Scientist: The target is antibiotic biosynthesis monooxygenase from Pseudomonas.

Target sequence: MSYEYRLVFEEPLGARQVMDKLRRSADFVQAAEQVVEFKDPGLGSSADYDLRLTFESDQALWMELLFRTAPLHQCLDRALQGHRFRCFEDGDSDDEVALEQVFALGRTSPISP

Starting minibinder: GVEEMRFLASDPEEGREKFYVRADGRAYYVILRRKGDEIKALIREAIPGGFLPPFLVKMESESELERVIENIPRAAEEAARQ

Colleague: All the structures and binding outcomes here are computer predictions rather than measurements.

Scientist: What do Arg44His and Leu56His do to the binder?

Colleague: They are predicted to weaken binding. Arg44 forms salt bridges with target Glu4 and Glu64, whereas His44 hydrogen-bonds to Glu4 and rests against Trp62. His56 trades packing on target Asp92 for a hydrogen bond to Asp90's backbone. Losing positive charge on this acidic surface may be the cost.

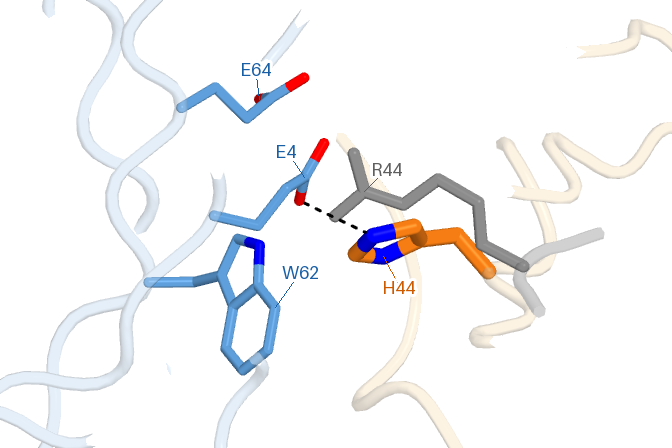
Arg44His near Glu4, Trp62 and Glu64, with the old side chain gray, the new one orange and target residues blue. Here and below, any dashes link polar atoms that lie close in one sampled model; the text goes by what most predictions agree on, which may be fewer bonds.

Scientist: What about Glu14Arg with Ile39Val?

Colleague: This variant is expected to be a stronger binder and becomes the parent sequence. Glu14 pairs with target Arg68 but lies near Glu89, a like charge. Arg14 sheds both interactions and hydrogen-bonds to the target's Ser2 backbone. Position 39 makes no steady contact, so Arg14 is the likelier contributor.

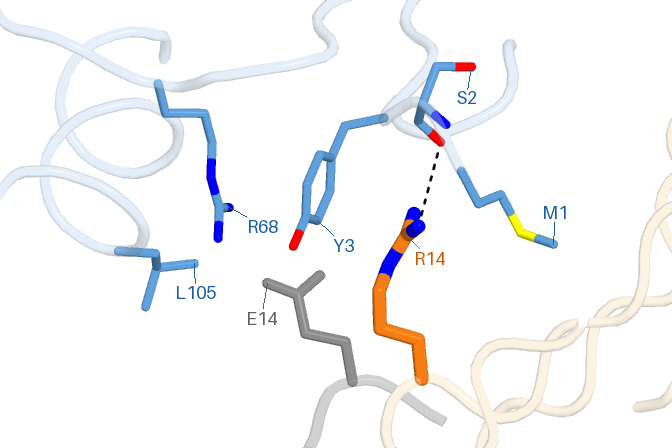
Glu14Arg near target Ser2, Tyr3 and Arg68.

Scientist: And Lys18Tyr, Arg33Asn and Pro54Trp?

Colleague: The combination is predicted to be harmful. Tyr18 and Trp54 add hydrogen bonds to target Ser2 and Glu4, respectively, but Asn33 gives up salt bridges to target Asp90, Asp92 and Asp95. The binder also shifts, making blame hard to assign.

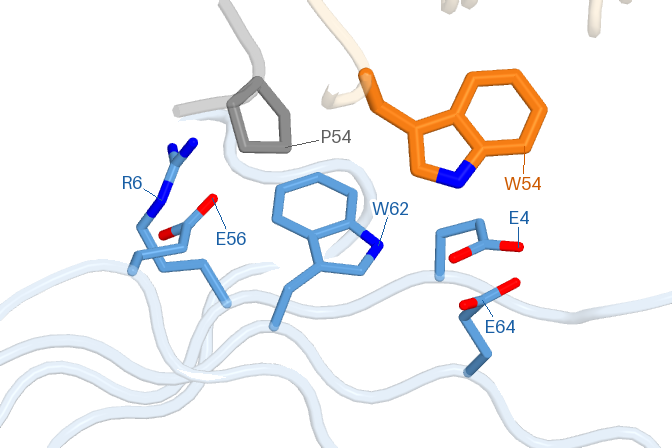
Pro54Trp near target Glu4, Arg6 and Trp62.

Scientist: How do Ala9Arg and Arg14Leu fare?

Colleague: They are predicted to be very damaging. Leucine cannot make arginine's side-chain hydrogen bond to target Ser2, and Arg9 adds bulk beside target Met1. These are only possible causes, since the variant has no reliable bound position.

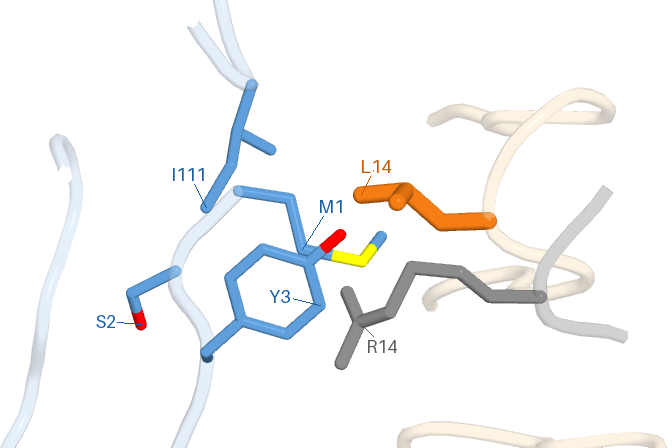
Arg14Leu near target Met1, Ser2 and Tyr3.

Scientist: Asp11Val with Pro54Leu?

Colleague: Expect a much weaker binder, again without a dependable placement. Asp11 only grazes target Met1, while Pro54 lies against target Trp62 and hydrogen-bonds through its backbone to Arg6. Proline's rigidity may hold that loop in shape.

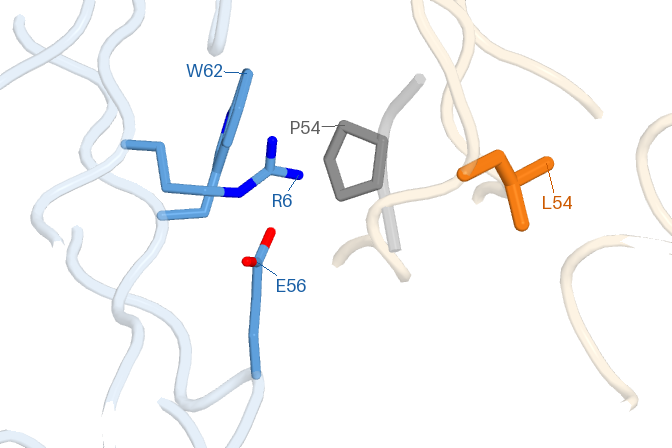
Pro54Leu, laid onto the earlier design's pose, near target Arg6, Glu56 and Trp62.

Scientist: What happens with Arg16Lys and Lys35His?

Colleague: Binding is predicted to weaken sharply. Lys16 preserves arginine's salt bridges to target Glu89 and Asp90. His35, shorter than lysine and mostly neutral, loses those to target Glu89 and Asp95, and the binder moves. That makes position 35 the stronger suspect.

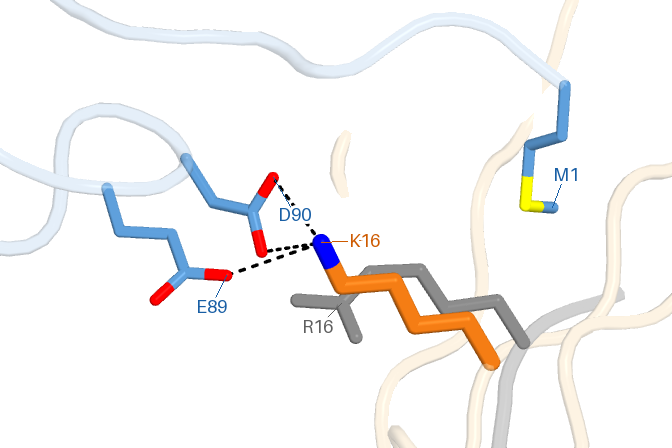
Arg16Lys near target Met1, Glu89 and Asp90.

Scientist: And Arg33Lys, Lys40Asn and Arg44Tyr together?

Colleague: They are predicted to be very harmful. Lys33 still pairs with target acids, but Asn40 loses contact with target Asp92. Tyr44 offers a hydrogen bond to target Glu4 in place of salt bridges to Glu4 and Glu64. Removing positive charge probably costs the most.

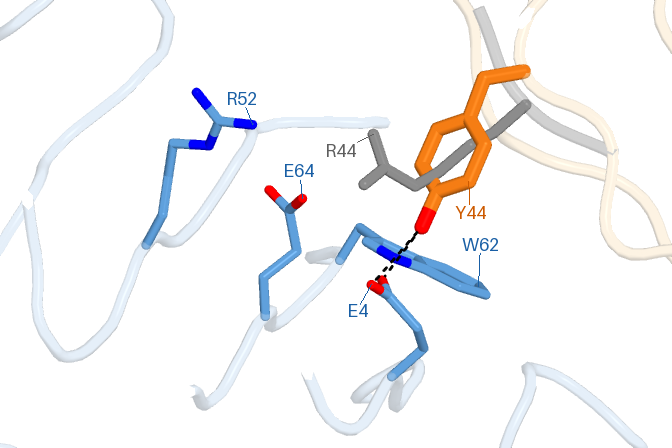
Arg44Tyr near target Glu4, Trp62 and Glu64.

Scientist: Suppose Arg14Glu restores the glutamate, alongside Pro53Leu.

Colleague: That is predicted to be advantageous, and both enter the parent sequence. Leu53 packs against target Glu56, which proline only brushes, and binder Asp11 regains a hydrogen bond to target Tyr3. These gains may outweigh Glu14 losing the target Ser2 bond and again approaching Glu89.

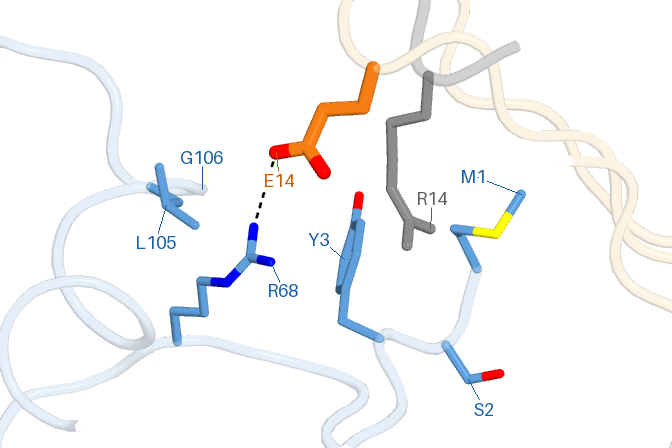
Arg14Glu near target Ser2, Tyr3 and Arg68.

Scientist: What of Glu14Gln, Arg16Trp and Ile31Glu?

Colleague: A weaker binder is expected. Gln14 removes a like-charge pairing, but Glu31 creates another with target Glu4, where isoleucine packs. Trp16 loses the salt bridge to target Asp90 and the hydrogen bond to Ser2, and the binder shifts. Either of those latter substitutions could be responsible.

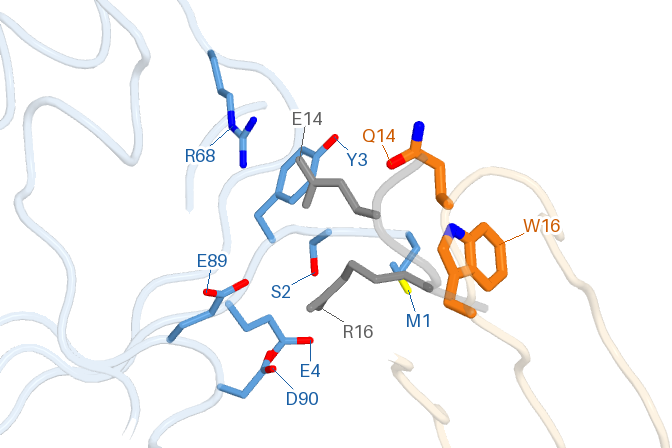
Arg16Trp and Glu14Gln near target Met1, Tyr3, Glu89 and Asp90.

Scientist: Glu14Tyr with Arg44Lys?

Colleague: The pair is predicted to be tolerated, without gain, so the parent sequence stays. Tyr14 scarcely reaches the target. Lys44 keeps the salt bridges to target Glu4 and Glu64 that histidine and tyrosine lose, suggesting that charge is what matters here.

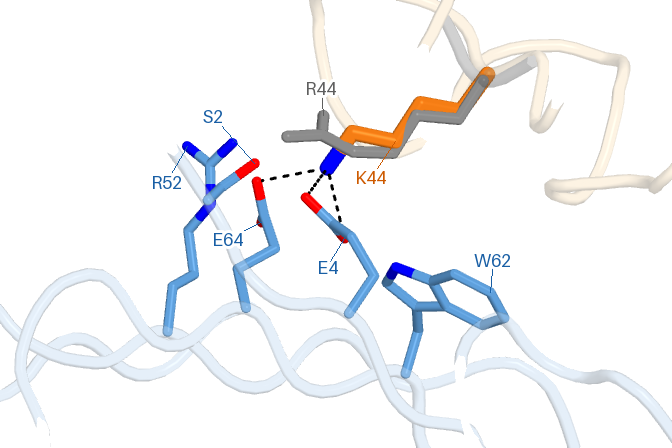
Arg44Lys near target Glu4, Arg52 and Glu64.

Scientist: How about Ala9Met and Lys35His?

Colleague: The prediction is weaker binding. Met9 sits against target Met1, as alanine does, while His35 again forfeits the salt bridges to target Glu89 and Asp95. The repeat strengthens the case for lysine there.

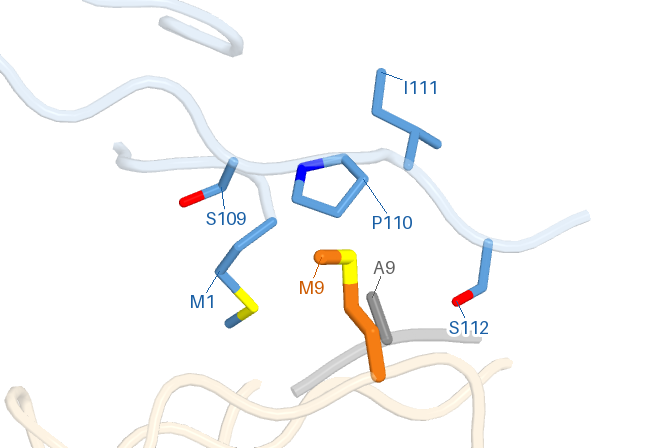
Ala9Met near target Met1, Pro110 and Ile111.

Scientist: And Glu3Arg with Ile69Leu?

Colleague: They are predicted to be harmless but no help, and are not kept. Neither position holds contact with the target before or after, so added positive charge seems to need an acidic partner within reach.

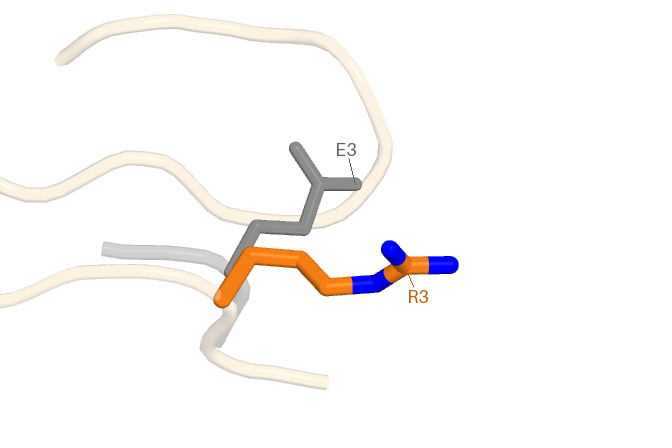
Glu3Arg, with no target residue close enough to be drawn.

Scientist: What do Ile31His and Arg44Tyr do?

Colleague: They are predicted to weaken binding greatly. His31 swaps packing on target Glu4 for a hydrogen bond, and Tyr44 hydrogen-bonds to target Trp62. Apparently these cannot replace Arg44's salt bridges.

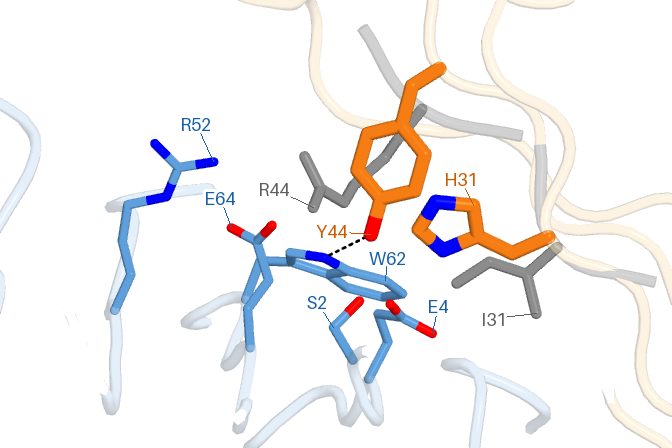
Arg44Tyr and Ile31His near target Glu4, Trp62 and Glu64.

Scientist: And Glu13Pro, Lys18Trp and Arg33Asn?

Colleague: They are predicted to strengthen binding, and all join the parent sequence. Lys18 touches only target Met1 and Ser2, while Trp18's broad ring also covers Tyr3 and Pro110. The binder shifts and engages the target's C-terminal tail: Pro13 meets Thr108, Phe7 meets Pro113, and Ser10 bonds backbone to backbone with Ile111. This may offset Asn33 trading salt bridges for a hydrogen bond to target Asp90, though no substitution is tested alone.

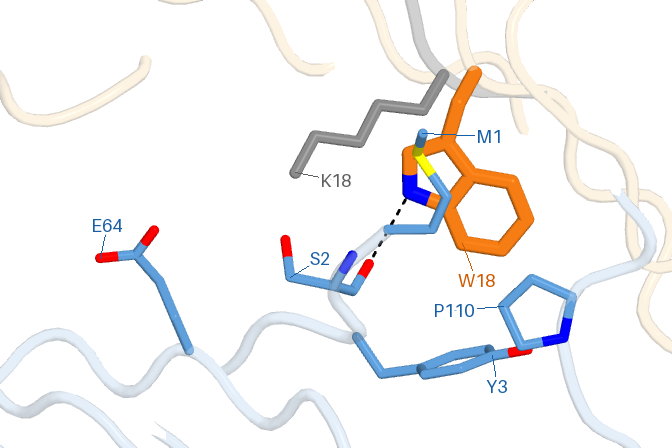
Lys18Trp near target Met1, Ser2, Tyr3 and Pro110.

Scientist: What about Trp18Met with Pro54Asn?

Colleague: That is predicted to be damaging. Met18 reaches target Ile111 but loses Tyr3 and Pro110, and the binder shifts, releasing the tail from its Phe7 and Ser10. Asn54's hydrogen bonds to target Arg6 and Glu56 seem not to compensate.

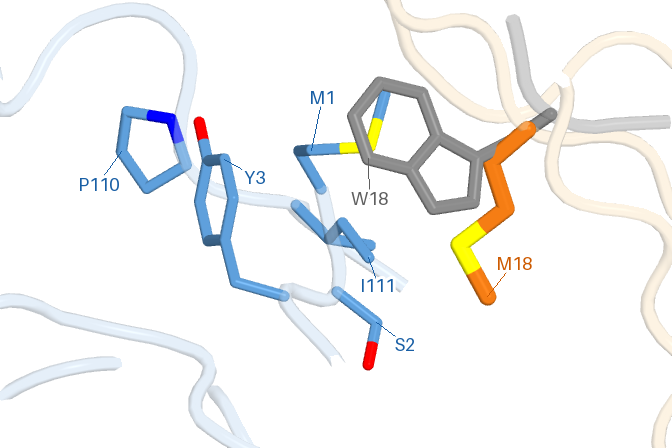
Trp18Met near target Met1, Tyr3, Pro110 and Ile111.

Scientist: Phe7Tyr, Asp11Glu and Lys35Ala?

Colleague: This variant is expected to be a far weaker binder. Tyr7 loses target Pro113, the longer Glu11 loses hydrogen bonds to target Tyr3 and Thr108, and Ala35 cannot form salt bridges. Even conservative substitutions may disturb the tail's fit, though losing Lys35 confounds that reading.

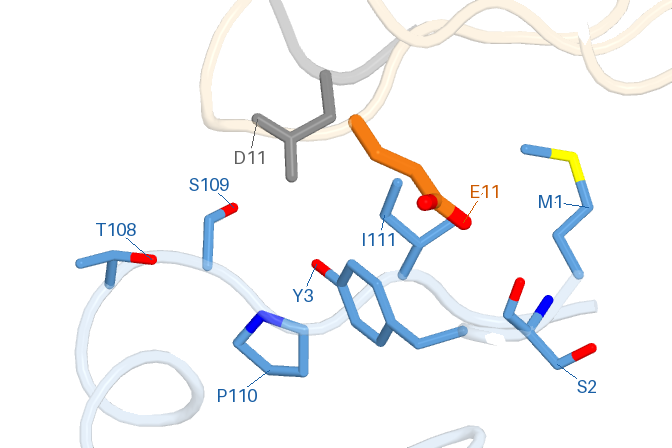
Asp11Glu near target Met1, Tyr3 and Thr108.

Scientist: How do Leu53Phe and Pro54Val compare?

Colleague: They are predicted to be strongly harmful. Leu53 nestles against target Thr54, Glu56 and Trp62, whereas Phe53 makes no lasting contact. Val54 still touches target Trp62, yet contacts with the tail loosen. A reshaped loop may unsettle the wider interface.

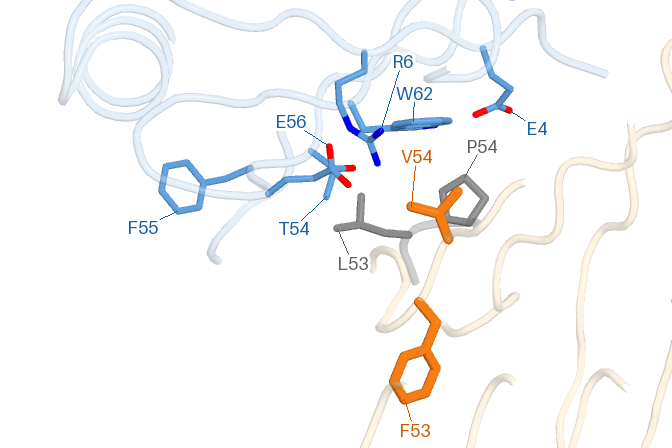
Pro54Val and Leu53Phe near target Thr54, Glu56 and Trp62.

Scientist: And Leu8Ala, Arg16Leu and Leu56Met?

Colleague: Much weaker binding is predicted. Ala8 no longer reaches target Met1, and Leu16 loses the salt bridge to target Asp90 and the hydrogen bond to Ser2. Met56 keeps packing on target Asp92, so the other substitutions more likely explain the binder's shift and lost tail contacts.

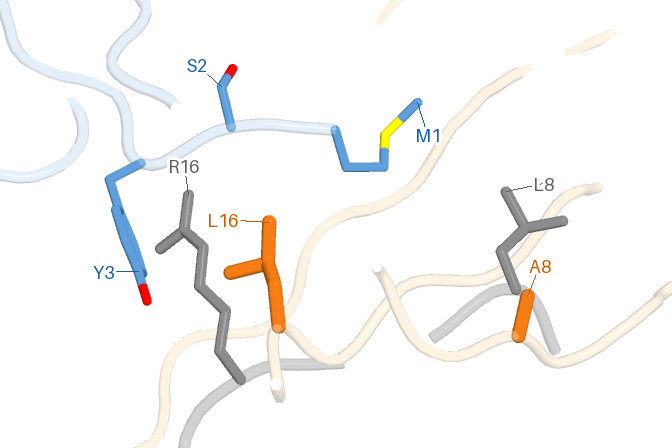
Arg16Leu and Leu8Ala near target Met1, Ser2 and Tyr3, with the old binder laid onto the new pose.

Scientist: What about Phe7Arg and Ala9Arg?

Colleague: They are predicted to weaken binding. Arg9 still touches target Met1, but Arg7 loses target Pro113, and the hydrogen bonds from binder Ser10 and Asp11 disappear. This largely nonpolar patch probably suits arginine poorly.

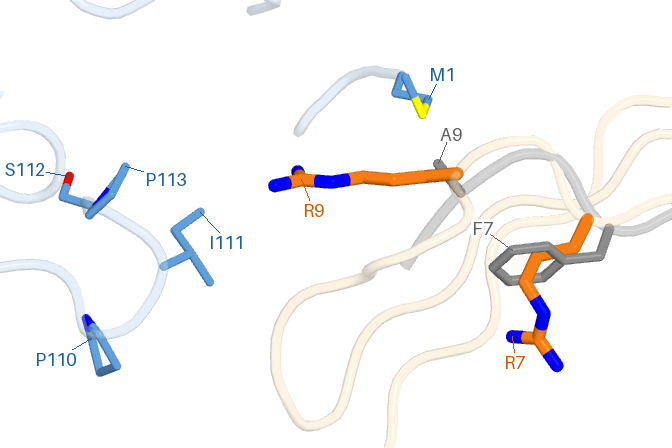
Ala9Arg and Phe7Arg near target Met1, Ile111 and Pro113.

Scientist: Which design comes out best overall?

Colleague: The one carrying Glu13Pro, Lys18Trp, Arg33Asn, Ile39Val and Pro53Leu. It is expected to be a much stronger binder than the starting design, with a confidently modelled interface.

Its sequence is: GVEEMRFLASDPPEGREWFYVRADGRAYYVILNRKGDEVKALIREAIPGGFLLPFLVKMESESELERVIENIPRAAEEAARQ

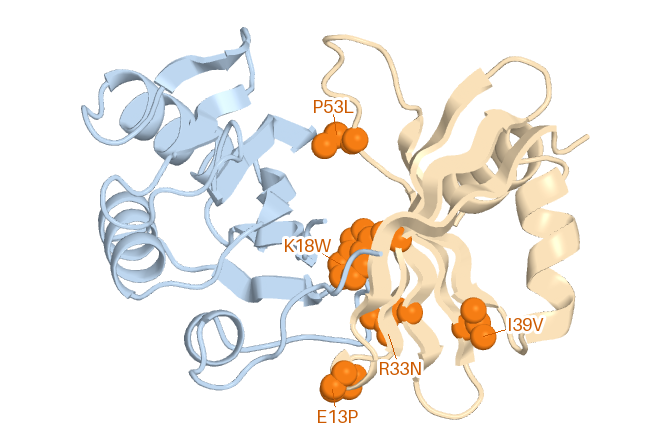
The final complex, with the target pale blue, the binder pale orange and side chains that differ from the start as orange spheres.

Scientist: So what does this target want from a binder?

Colleague: The predictions favor positive side chains facing its acidic patches: arginine or lysine at binder position 44 for target Glu4 and Glu64, Lys35 for Glu89 and Asp95, Arg16 for Asp90, and Lys40 and Lys58 around Asp92. They also favor holding the target's N-terminus and C-terminal tail together, with binder Trp18, Phe7, Leu8 and Pro13 packing, and Asp11 and the Ser10 backbone hydrogen-bonding. Binder Ile31, Leu42, Leu53 and Pro54 supply nonpolar packing around target Glu4 and Trp62.

The predictions argue against neutralizing binder positions 35 or 44, replacing Pro54, putting an acid at 31, or placing arginine at 7 or 9. Since the substitutions come in groups, these preferences are inferences, firmest where a pattern recurs.